# Shaping an antibody against a bacterial methyltransferase

The starting design is an antibody Fv whose heavy-chain loops sit against an acidic patch on a bacterial protein-L-isoaspartate O-methyltransferase, while its light-chain loops hold the enzyme's N-terminus.

Target: MRYSDEEIRKYFMQLDRSRFIDEQKELAVLDRPLPIGHGQTISQPSLVLTMTLKLELDSEDKVLEIGTGSGFQTALLSKFSHAVYTVERIRALHERARERLTDLGYRNIHFHYGDGHEGWEEHAPYDKIMVTAAAEEMPENLIKQLAPGGRMIIPVGSFFGQELKLIEKDDKGRISESTIEHVMFVKFKKDVE

Starting design: VH: QVQLQQPGAELVKPGASVKLSCKASGYTSTKDRMHWVKQRPGRGLEWIGRISMYKGITAYNEKFKSKATLTVDKPSSTAYMALSSLTSADSAVYYCAREITRNRKEEYYWGQGTTLTVSS VL: QAVVTQESALTTSPGETVTLTCRSSTGAVTTSNYANWVQEKPDHLFTGLIGGTSNRNPGVPARFSGSLIGDKAALTITGGQTEDEAIYFCALRFKDNWVFGGGTKLTVL

Predicted starting complex, target first:
């Protein structure tokens, strides 16, 4: 069953961002990104919520997340989905997020250390896709892995011109695109570290 | 046009099992869900459970978890509900109700119901 | 266990506006409960009217509308007709479960 915005906001307000960082935990209440090492950040809380609400999550959804990062976004997706498949290219972040999310009791998350541009084809298609790093161009492989009736949210553009895009695939496979807002994410990089 | 076809009646003996069918036609969607509802005389409606027609994912009312099993045959667009270990309390009219999402809005369509009689 | 409560009976007249309500024992009804309204006419004829609180099924007359009023879900029939005499059930979602109300018998005199 589709989750209401109110259900998602209620859980989000209870989610403690300080549990998803190892340093500067006192800053976790601020509505801004914070560093998590390796040139990466834990996302701005209000942006995490906006992106989650735009996916229109359903209890039957199979979700692909590109950029596990701290696992903060992953936890929110996990709560409101059937299963989450999350990809992280940075081994240290991948291992730490897996440990953290397991310790916090999330049980429907599948972790992959890999290049996010490839998605995770073994378990495709996905009802919802979330990308938390800015792509210079719309990634064709991720759109191919999006199920009919699915939604994808992704930042697209250069550092000064990133727009958060919503991609919808209808039941016949036709794609539509819309812009939600201007954003600033870390770059969507190829290969692993 | 969305249509649901259910058999009109089933007569079974106590202790047996039965498999009730609900054939859907018309619209198709990856977000189709089939609900099952029990109605007994002088009693209201009870939700039994639902199944995703595309994915086969189920949810059950806890009261019916050991009584009912929901399945789907995708090629024929037919949902099934198996009821086990039948007693006279299982005598009722059973409806399927199809949930379709169009333009982000939920629509509900009901079958005519199957009257199940459990009698020796 | 959640209990969903409806008026047992209401009477109206042709052309009048009537509102049926649907209350939850667990608190205020919200959009999270995805209020559903179904009409039952003689010989177990069920017609879906409203889903997702306010979404009218195709082919359902515009005089039927769904909303939230105060702490309750509501079905409003604006300018009721004699053929609207029926039993009206609401259903509310609680997580993955649905609970039906007892039904409201609407008499149109």
């Amino acid at each position: 069953m589709r989750y209401s915005d109110e259900e998602i906001r209620k859980y989000f307000m209870q989610l403690d961002r300080s549990r998803f960082i190892d340093e500067q935990k006192e800053l976790a209440v601020l509505d801004r990104p914070l560093p998590i090492g390796h040139g990466q950040t834990i996302s701005q809380p209000s942006l995490v919520l906006t992106m989650t609400l735009k996916l229109e999550l359903d209890s039957e959804d199979k979700v692909l997340e590109i950029g596990t990062g701290s696992g903060f976004q992953t936890a929110l997706l996990s709560k409101f989905s059937h299963a989450v498949y999350t990809v992280e290219r940075i081994r240290a972040l991948h291992e730490r997020a897996r440990e953290r999310l397991t310790d916090l009791g999330y049980r429907n998350i599948h972790f992959h250390y890999g290049d996010g541009h490839e998605g995770w084809e073994e378990h495709a298609p996905y009802d919802k896709i979330m990308v938390t790093a800015a792509a210079e161009e719309m990634p064709e492989n991720l759109i191919k892995q999006l199920a009919p009736g699915g939604r994808m949210i992704i930042p697209v553009g250069s550092f000064f011109g990133q727009e958060l895009k919503l991609i919808e695939k209808d039941d016949k496979g036709r794609i539509s695109e819309s812009t939600i807002e201007h954003v600033m994410f870390v770059k969507f990089k190829k290969d692993v570290e | 046009q969305v249509q649901l076809q259910q058999p009109g009646a089933e007569l079974v003996k106590p202790g047996a099992s039965v498999k009730l069918s609900c054939k859907a036609s018309g619209y198709t969607s990856t977000k189709d869900r089939m609900h099952w509802v029990k109605q007994r005389p002088g009693r209201g409606l009870e939700w039994i459970g639902r199944i995703s027609m595309y994915k086969g994912i189920t949810a059950y009312n806890e009261k019916f978890k050991s009584k009912a099993t929901l399945t789907v045959d995708k090629p024929s667009s037919t949902a099934y509900m198996a009821l086990s270990s039948l007693t006279s309390a299982d005598s009722a009219v059973y409806y399927c109700a199809r949930e379709i999402t169009r333009n982000r809005k939920e629509e509900y369509y009901w079958g005519q119901g199957t009257t199940l009689t459990v009698s020796s | 266990q959640a209990v969903v409560t409806q008026e047992s009976a209401l009477t109206t007249s042709p052309g009048e506006t009537v509102t049926l309500t649907c209350r939850s024992s667990t608190g205020a009804v919200t959009t999270s409960n995805y209020a559903n309204w179904v009409q039952e006419k003689p010989d177990h004829l069920f017609t879906g009217l409203i889903g997702g609180t306010s979404n009218r099924n195709p082919g359902v007359p515009a005089r039927f509308s769904g909303s939230l009023i105060g702490d309750k879900a509501a079905l409003t029939i604006t300018g009721g007709q004699t053929e609207d005499e029926a039993i009206y059930f609401c259903a509310l979602r609680f997580k993955d479960n649905w609970v039906f109300g007892g039904g409201t018998k609407l008499t149109v005199l």

Heavy-chain R33, R50, K55 and R104 form salt bridges among target E56, D58, E60 and D127. Light-chain S32, Y34, R93 and W98 meet target M1, R2, S4 and E7. Numbering runs sequentially along each chain, without an antibody scheme.

Every structure here is modeled, and every binding outcome is a prediction from those models, not a measurement. Each trial is compared with the parent sequence, the best design so far.

## Heavy-chain S29Q/S52A/E99D/R104S

S29 hydrogen-bonds to target D171, while S52 and E99 graze target E60 and M1. R104 pairs with target E56 but lies near the positive R2 and R151. What are these substitutions likely to do to binding?

Likely diminish it, so the parent stays. No reliable pose emerges, though losing the salt bridge may contribute.

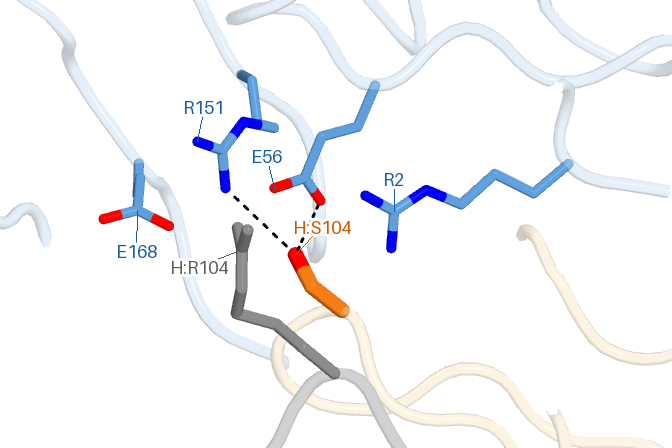
Heavy-chain R104S near target R2, E56, R151 and E168, with the old side chain gray, the new one orange and target residues blue. Each close-up shows one of several predicted models, with close polar atoms joined by dashes; the text counts only contacts that most of the models share.

## Heavy-chain S52T/K55E, light-chain Y34T

S52 skims target E60, K55 binds target D127 and the E60 backbone, and Y34 hydrogen-bonds to the target's R2 backbone. Does this set leave affinity intact?

No, predicted affinity drops, and the set is discarded. The pose is uncertain, but glutamate would plausibly be repelled by this acidic patch.

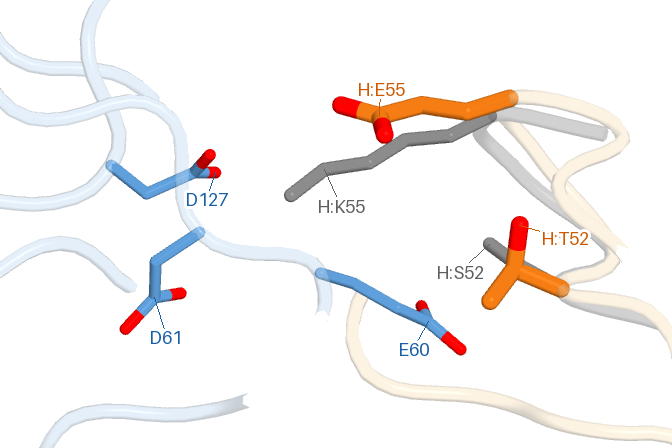
Heavy-chain K55E/S52T, overlaid on the parent's pose, near target E60, D61 and D127.

## Light-chain S32R/Y34F/D96H

S32 contacts target S4 and E7, Y34 bonds to the target's R2 backbone, and D96 brushes target M1 and S59. Do these substitutions improve recognition?

Yes, predicted recognition improves, making this the parent sequence. R32 pairs with target E6, though near the positive K10; F34 packs against target R2 and S4; H96 grazes target M1. Heavy-chain E106 gains a salt bridge to target R2, while heavy-chain T30 loses its bond to target D171. The new packing and charge pairs may together outweigh the lost hydrogen bonds.

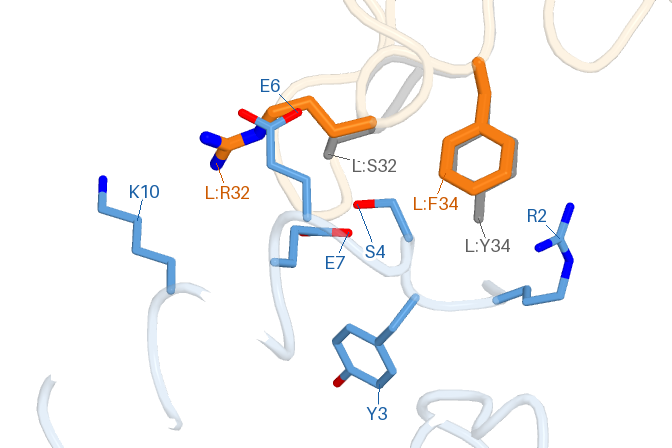
Light-chain S32R/Y34F near target R2, S4, E6, E7 and K10.

## Heavy-chain I57F/R104K

I57 rests on target E60 and H82, and R104 pairs with target E56. What is this pair likely to do to binding?

Likely enhance it, and both carry forward. F57 meets the same residues, perhaps covering them better with its ring. K104 lies along target R2 and E56, bonds to R2 through its backbone and forms a salt bridge with target D5. Either substitution could explain the gain.

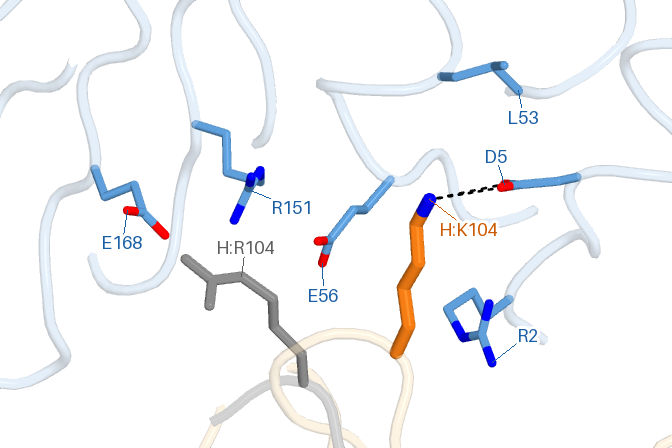
Heavy-chain R104K near target R2, D5, L53 and E56.

## Heavy-chain E106G, light-chain R32S/F34L

E106 pairs with target R2, R32 sits near target K10, and F34 lies against target R2 and S4. Does affinity survive these substitutions?

No, predicted affinity falls sharply, and the parent stands. The model finds no dependable pose, possibly because two contacts with target R2 are disturbed at once.

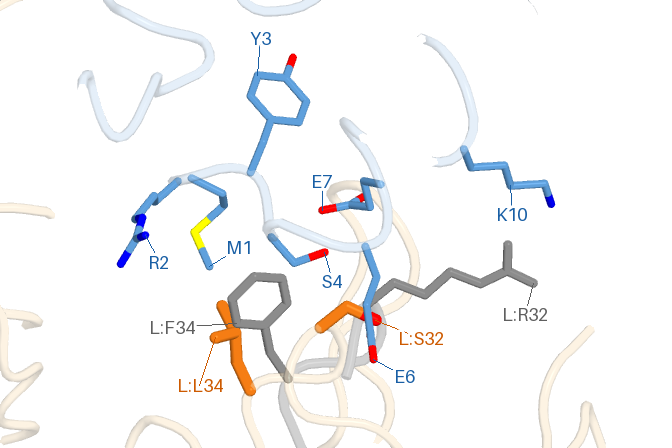
Light-chain R32S/F34L near target R2, S4, E7 and K10.

## Heavy-chain R50T, light-chain T31S

R50 touches target M1 and pairs with target E60; T31 skirts target S4 and E6. Is the target recognized better with this pair?

No, predicted recognition is about the same, so the parent stays. T50 still touches target M1, and S31 hydrogen-bonds to target E6. Salt bridges from heavy-chain 50 and light-chain R93 disappear, suggesting neither is essential.

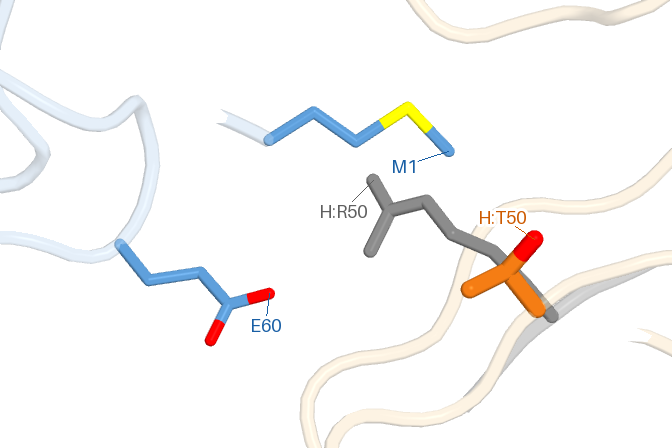
Heavy-chain R50T near target M1 and E60.

## Heavy-chain K31H, light-chain F34Q

K31 touches target D58 and pairs with D61, close to the target's positive K128. F34 covers target R2 and S4. How is binding likely to respond?

It likely weakens greatly, and neither is kept. With no trustworthy pose, one can only suspect that mostly neutral histidine and polar glutamine are poor substitutes for a charge and a ring.

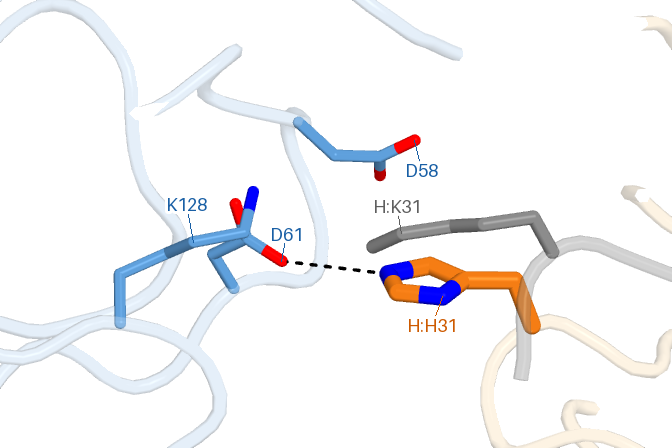
Heavy-chain K31H near target D58, D61 and K128.

## Heavy-chain F57Y, light-chain T30Q/R93Q

F57 rests on target E60 and H82, T30 hydrogen-bonds to target E6, and R93 holds target M1, the R2 backbone and E7. Is affinity left intact?

No, predicted affinity drops steeply, and the parent remains. The pose is unresolved; a loosened grip on the target's N-terminus is one possible cause.

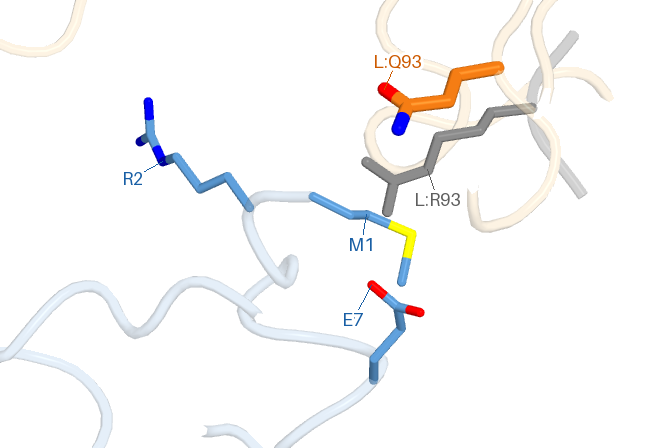
Light-chain R93Q near target M1, R2 and E7.

## Heavy-chain T30F/K31R/R50N, light-chain R32S

T30 grazes target P148, K31 pairs with target D61, R50 pairs with target E60, and R32 neighbors target K10. Does this set confer improved recognition?

Yes, predicted recognition improves, giving a new parent sequence. F30 packs against target P148 and D171, while S32 bonds to target S4 and E6 and touches E7. These gains apparently outweigh salt bridges lost at heavy-chain 31 and 50 and light-chain 93, although R31 remains near target K128.

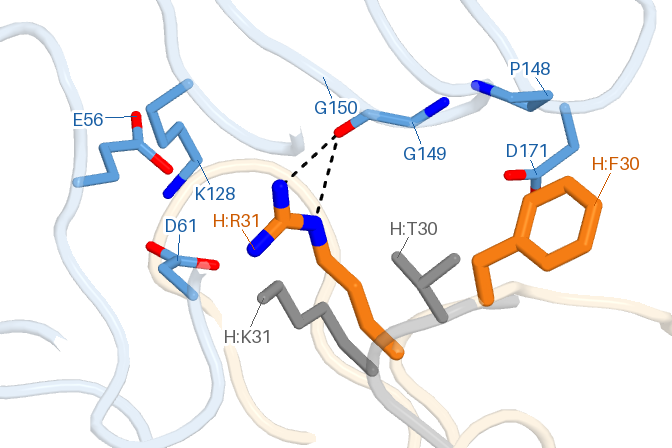
Heavy-chain K31R/T30F near target D61, K128, P148 and D171.

## Heavy-chain S29A/F57L

S29 lightly touches target D171, and F57 lies on target E60 and H82. What is the likely effect on binding?

Likely a loss, so neither is kept. A29 makes no lasting contact. L57 keeps both partners but may cover them less well than a ring.

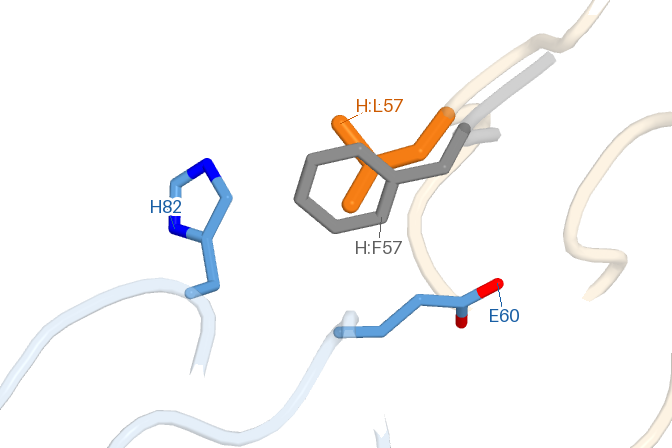
Heavy-chain F57L near target E60 and H82.

## Heavy-chain R33I/N50V

R33 touches target M1 and pairs with target E60, while N50 brushes target M1. Does affinity hold?

No, predicted affinity falls greatly, and the parent stays. No convincing pose forms. Two branched hydrophobic residues may be poor neighbors for the target's acids.

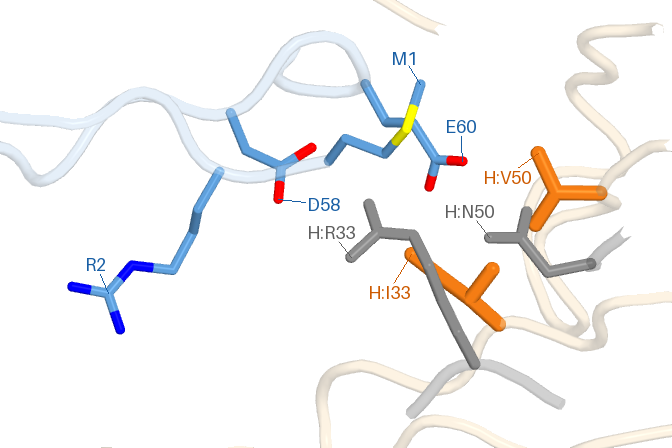
Heavy-chain R33I/N50V near target M1, R2, D58 and E60.

## Heavy-chain F57M, light-chain T30I

F57 contacts target E60 and H82, and T30 hydrogen-bonds to target E6. Does recognition improve with these substitutions?

No, predicted recognition worsens, and both are dropped. M57 keeps its partners, but I30 can only pack against target E6. Light-chain T31 gains bonds to that glutamate as light-chain S32 loses its bonds to target S4 and E6. The missing ring or the rearranged bonding could be responsible.

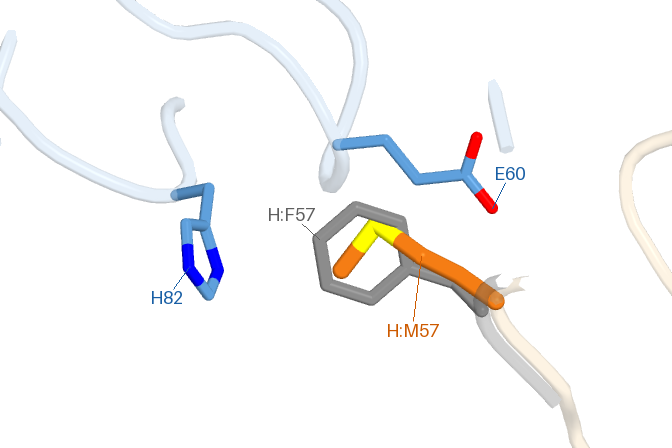
Heavy-chain F57M near target E60 and H82.

## Heavy-chain D32G

D32 has no persistent contact with the target. What is glycine likely to do to binding?

Likely enhance it, and this becomes the parent sequence. G32 makes no lasting contact either, but heavy-chain R31 leaves target K128, pairs with target D127, bonds to the P148 backbone and touches G149. Glycine's flexibility, or the removal of a negative charge, probably lets its neighbor settle there.

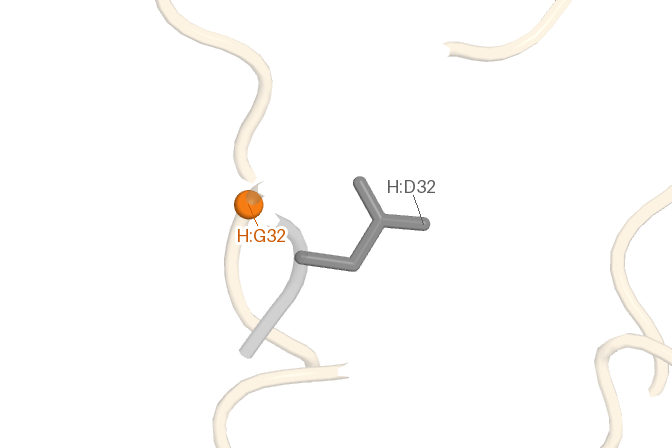
Heavy-chain D32G, with no target residue close enough to draw.

## Heavy-chain S29A/F57L, light-chain S32N/F34Y

S29 grazes target D171 and F57 covers target E60 and H82. S32 bonds to target S4 and E6, and F34 meets target R2 and S4. Is affinity preserved?

No, predicted affinity drops sharply, with no reliable pose, and the parent stands. The heavy-chain pair was already unfavorable, and the light-chain pair may add to the cost.

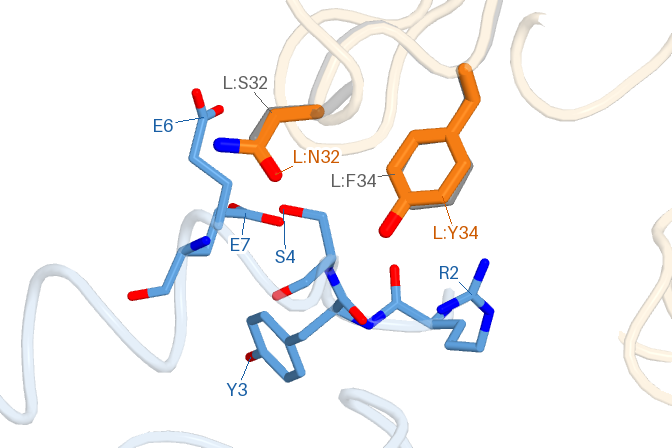
Light-chain F34Y/S32N, overlaid on the parent's pose, near target R2, S4, E6 and E7.

## Heavy-chain F30Y/F57P/N103Q, light-chain F34M

F30 packs against target P148 and D171, F57 against E60 and H82, and F34 against R2 and S4. N103 skims target E56, R151 and E168. Does this set improve recognition?

No, predicted recognition is far worse, and nothing carries forward. Y30 only grazes target D171, P57 loses target H82, and both M34 and heavy-chain K104 lose a contact with target R2. New hydrogen bonds, including those from Q103 to target E56 and E168, seem unable to replace the lost packing.

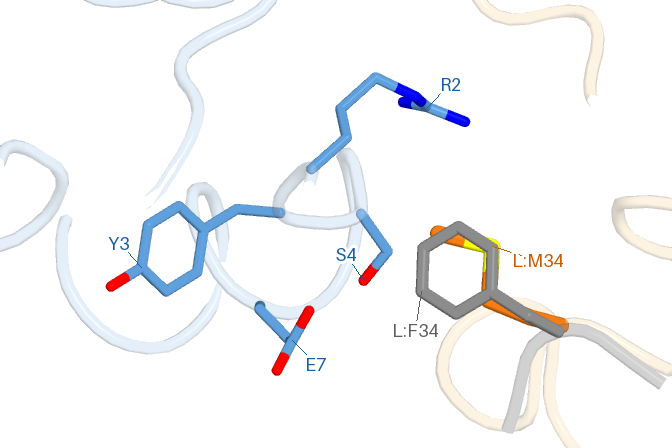
Light-chain F34M near target R2, Y3, S4 and E7.

## Heavy-chain K55S/F57Y

K55 binds target D127 and the E60 backbone, beside F57 on target E60 and H82. What is likely to happen to binding?

It likely diminishes, so the parent stays. S55 hydrogen-bonds to target E60, Y57 to target H82, and heavy-chain N103 to target R151. The lost salt bridge to target D127 may matter more than these additions.

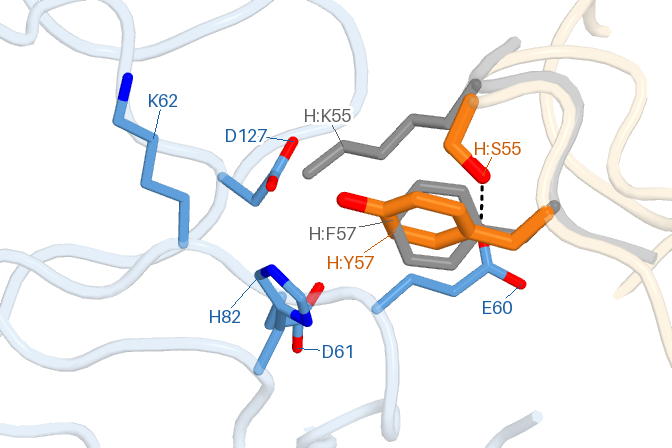
Heavy-chain F57Y/K55S near target E60, H82 and D127.

## Heavy-chain R33Y/N103E

R33 touches target M1 and pairs with target E60, while N103 brushes target E56, R151 and E168. Does this pair leave affinity intact?

Yes, predicted affinity is about the same, and the parent is retained. Y33 packs against and hydrogen-bonds to target M1 and D58, perhaps offsetting the lost salt bridge. E103 only grazes target E56.

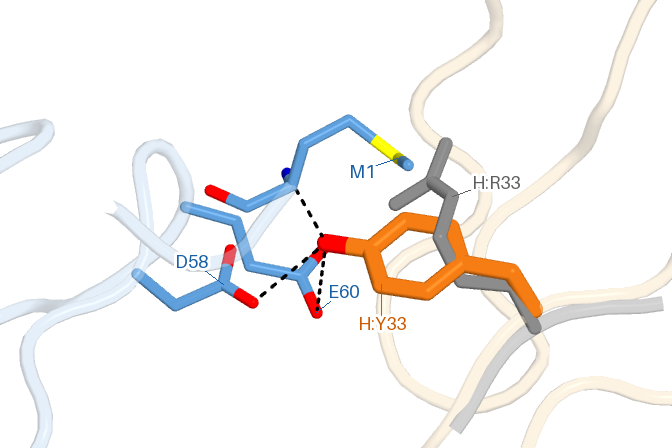
Heavy-chain R33Y near target M1, D58 and E60.

## The resulting design

The best design carries heavy-chain T30F/K31R/D32G/R50N/I57F/R104K and light-chain Y34F/D96H. Its modeled interface is confident, and it is predicted to bind far better than the start.

Final design: VH: QVQLQQPGAELVKPGASVKLSCKASGYTSFRGRMHWVKQRPGRGLEWIGNISMYKGFTAYNEKFKSKATLTVDKPSSTAYMALSSLTSADSAVYYCAREITRNKKEEYYWGQGTTLTVSS VL: QAVVTQESALTTSPGETVTLTCRSSTGAVTTSNFANWVQEKPDHLFTGLIGGTSNRNPGVPARFSGSLIGDKAALTITGGQTEDEAIYFCALRFKHNWVFGGGTKLTVL

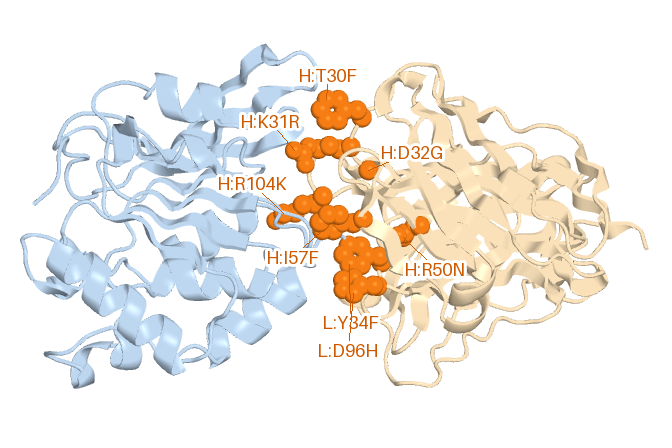
The final complex, with the target pale blue, the binder pale orange and side chains that differ from the start as orange spheres.

## What this target wants

The predictions favor phenylalanine at heavy-chain 30 against target P148 and D171, at heavy-chain 57 against target E60 and H82, and at light-chain 34 against target R2 and S4. They favor positive heavy-chain R31 and K55 at target D127, helped by heavy-chain G32, and heavy-chain K104 at target D5. Heavy-chain 33 can use arginine or apparently tyrosine, while heavy-chain 50 needs no charge.

At the target's N-terminus, the favored arrangement has heavy-chain E106 pairing with R2, light-chain R93 holding M1 and the R2 backbone, and the small hydroxyl side chains of light-chain T30 and S32 bonding to E6.

The models argue against replacing the three phenylalanines, removing the positive charge at heavy-chain 55, or placing branched hydrophobic residues at heavy-chain 33 and 50 together. Only heavy-chain D32G is tested alone, so the other preferences are inferences from combined substitutions.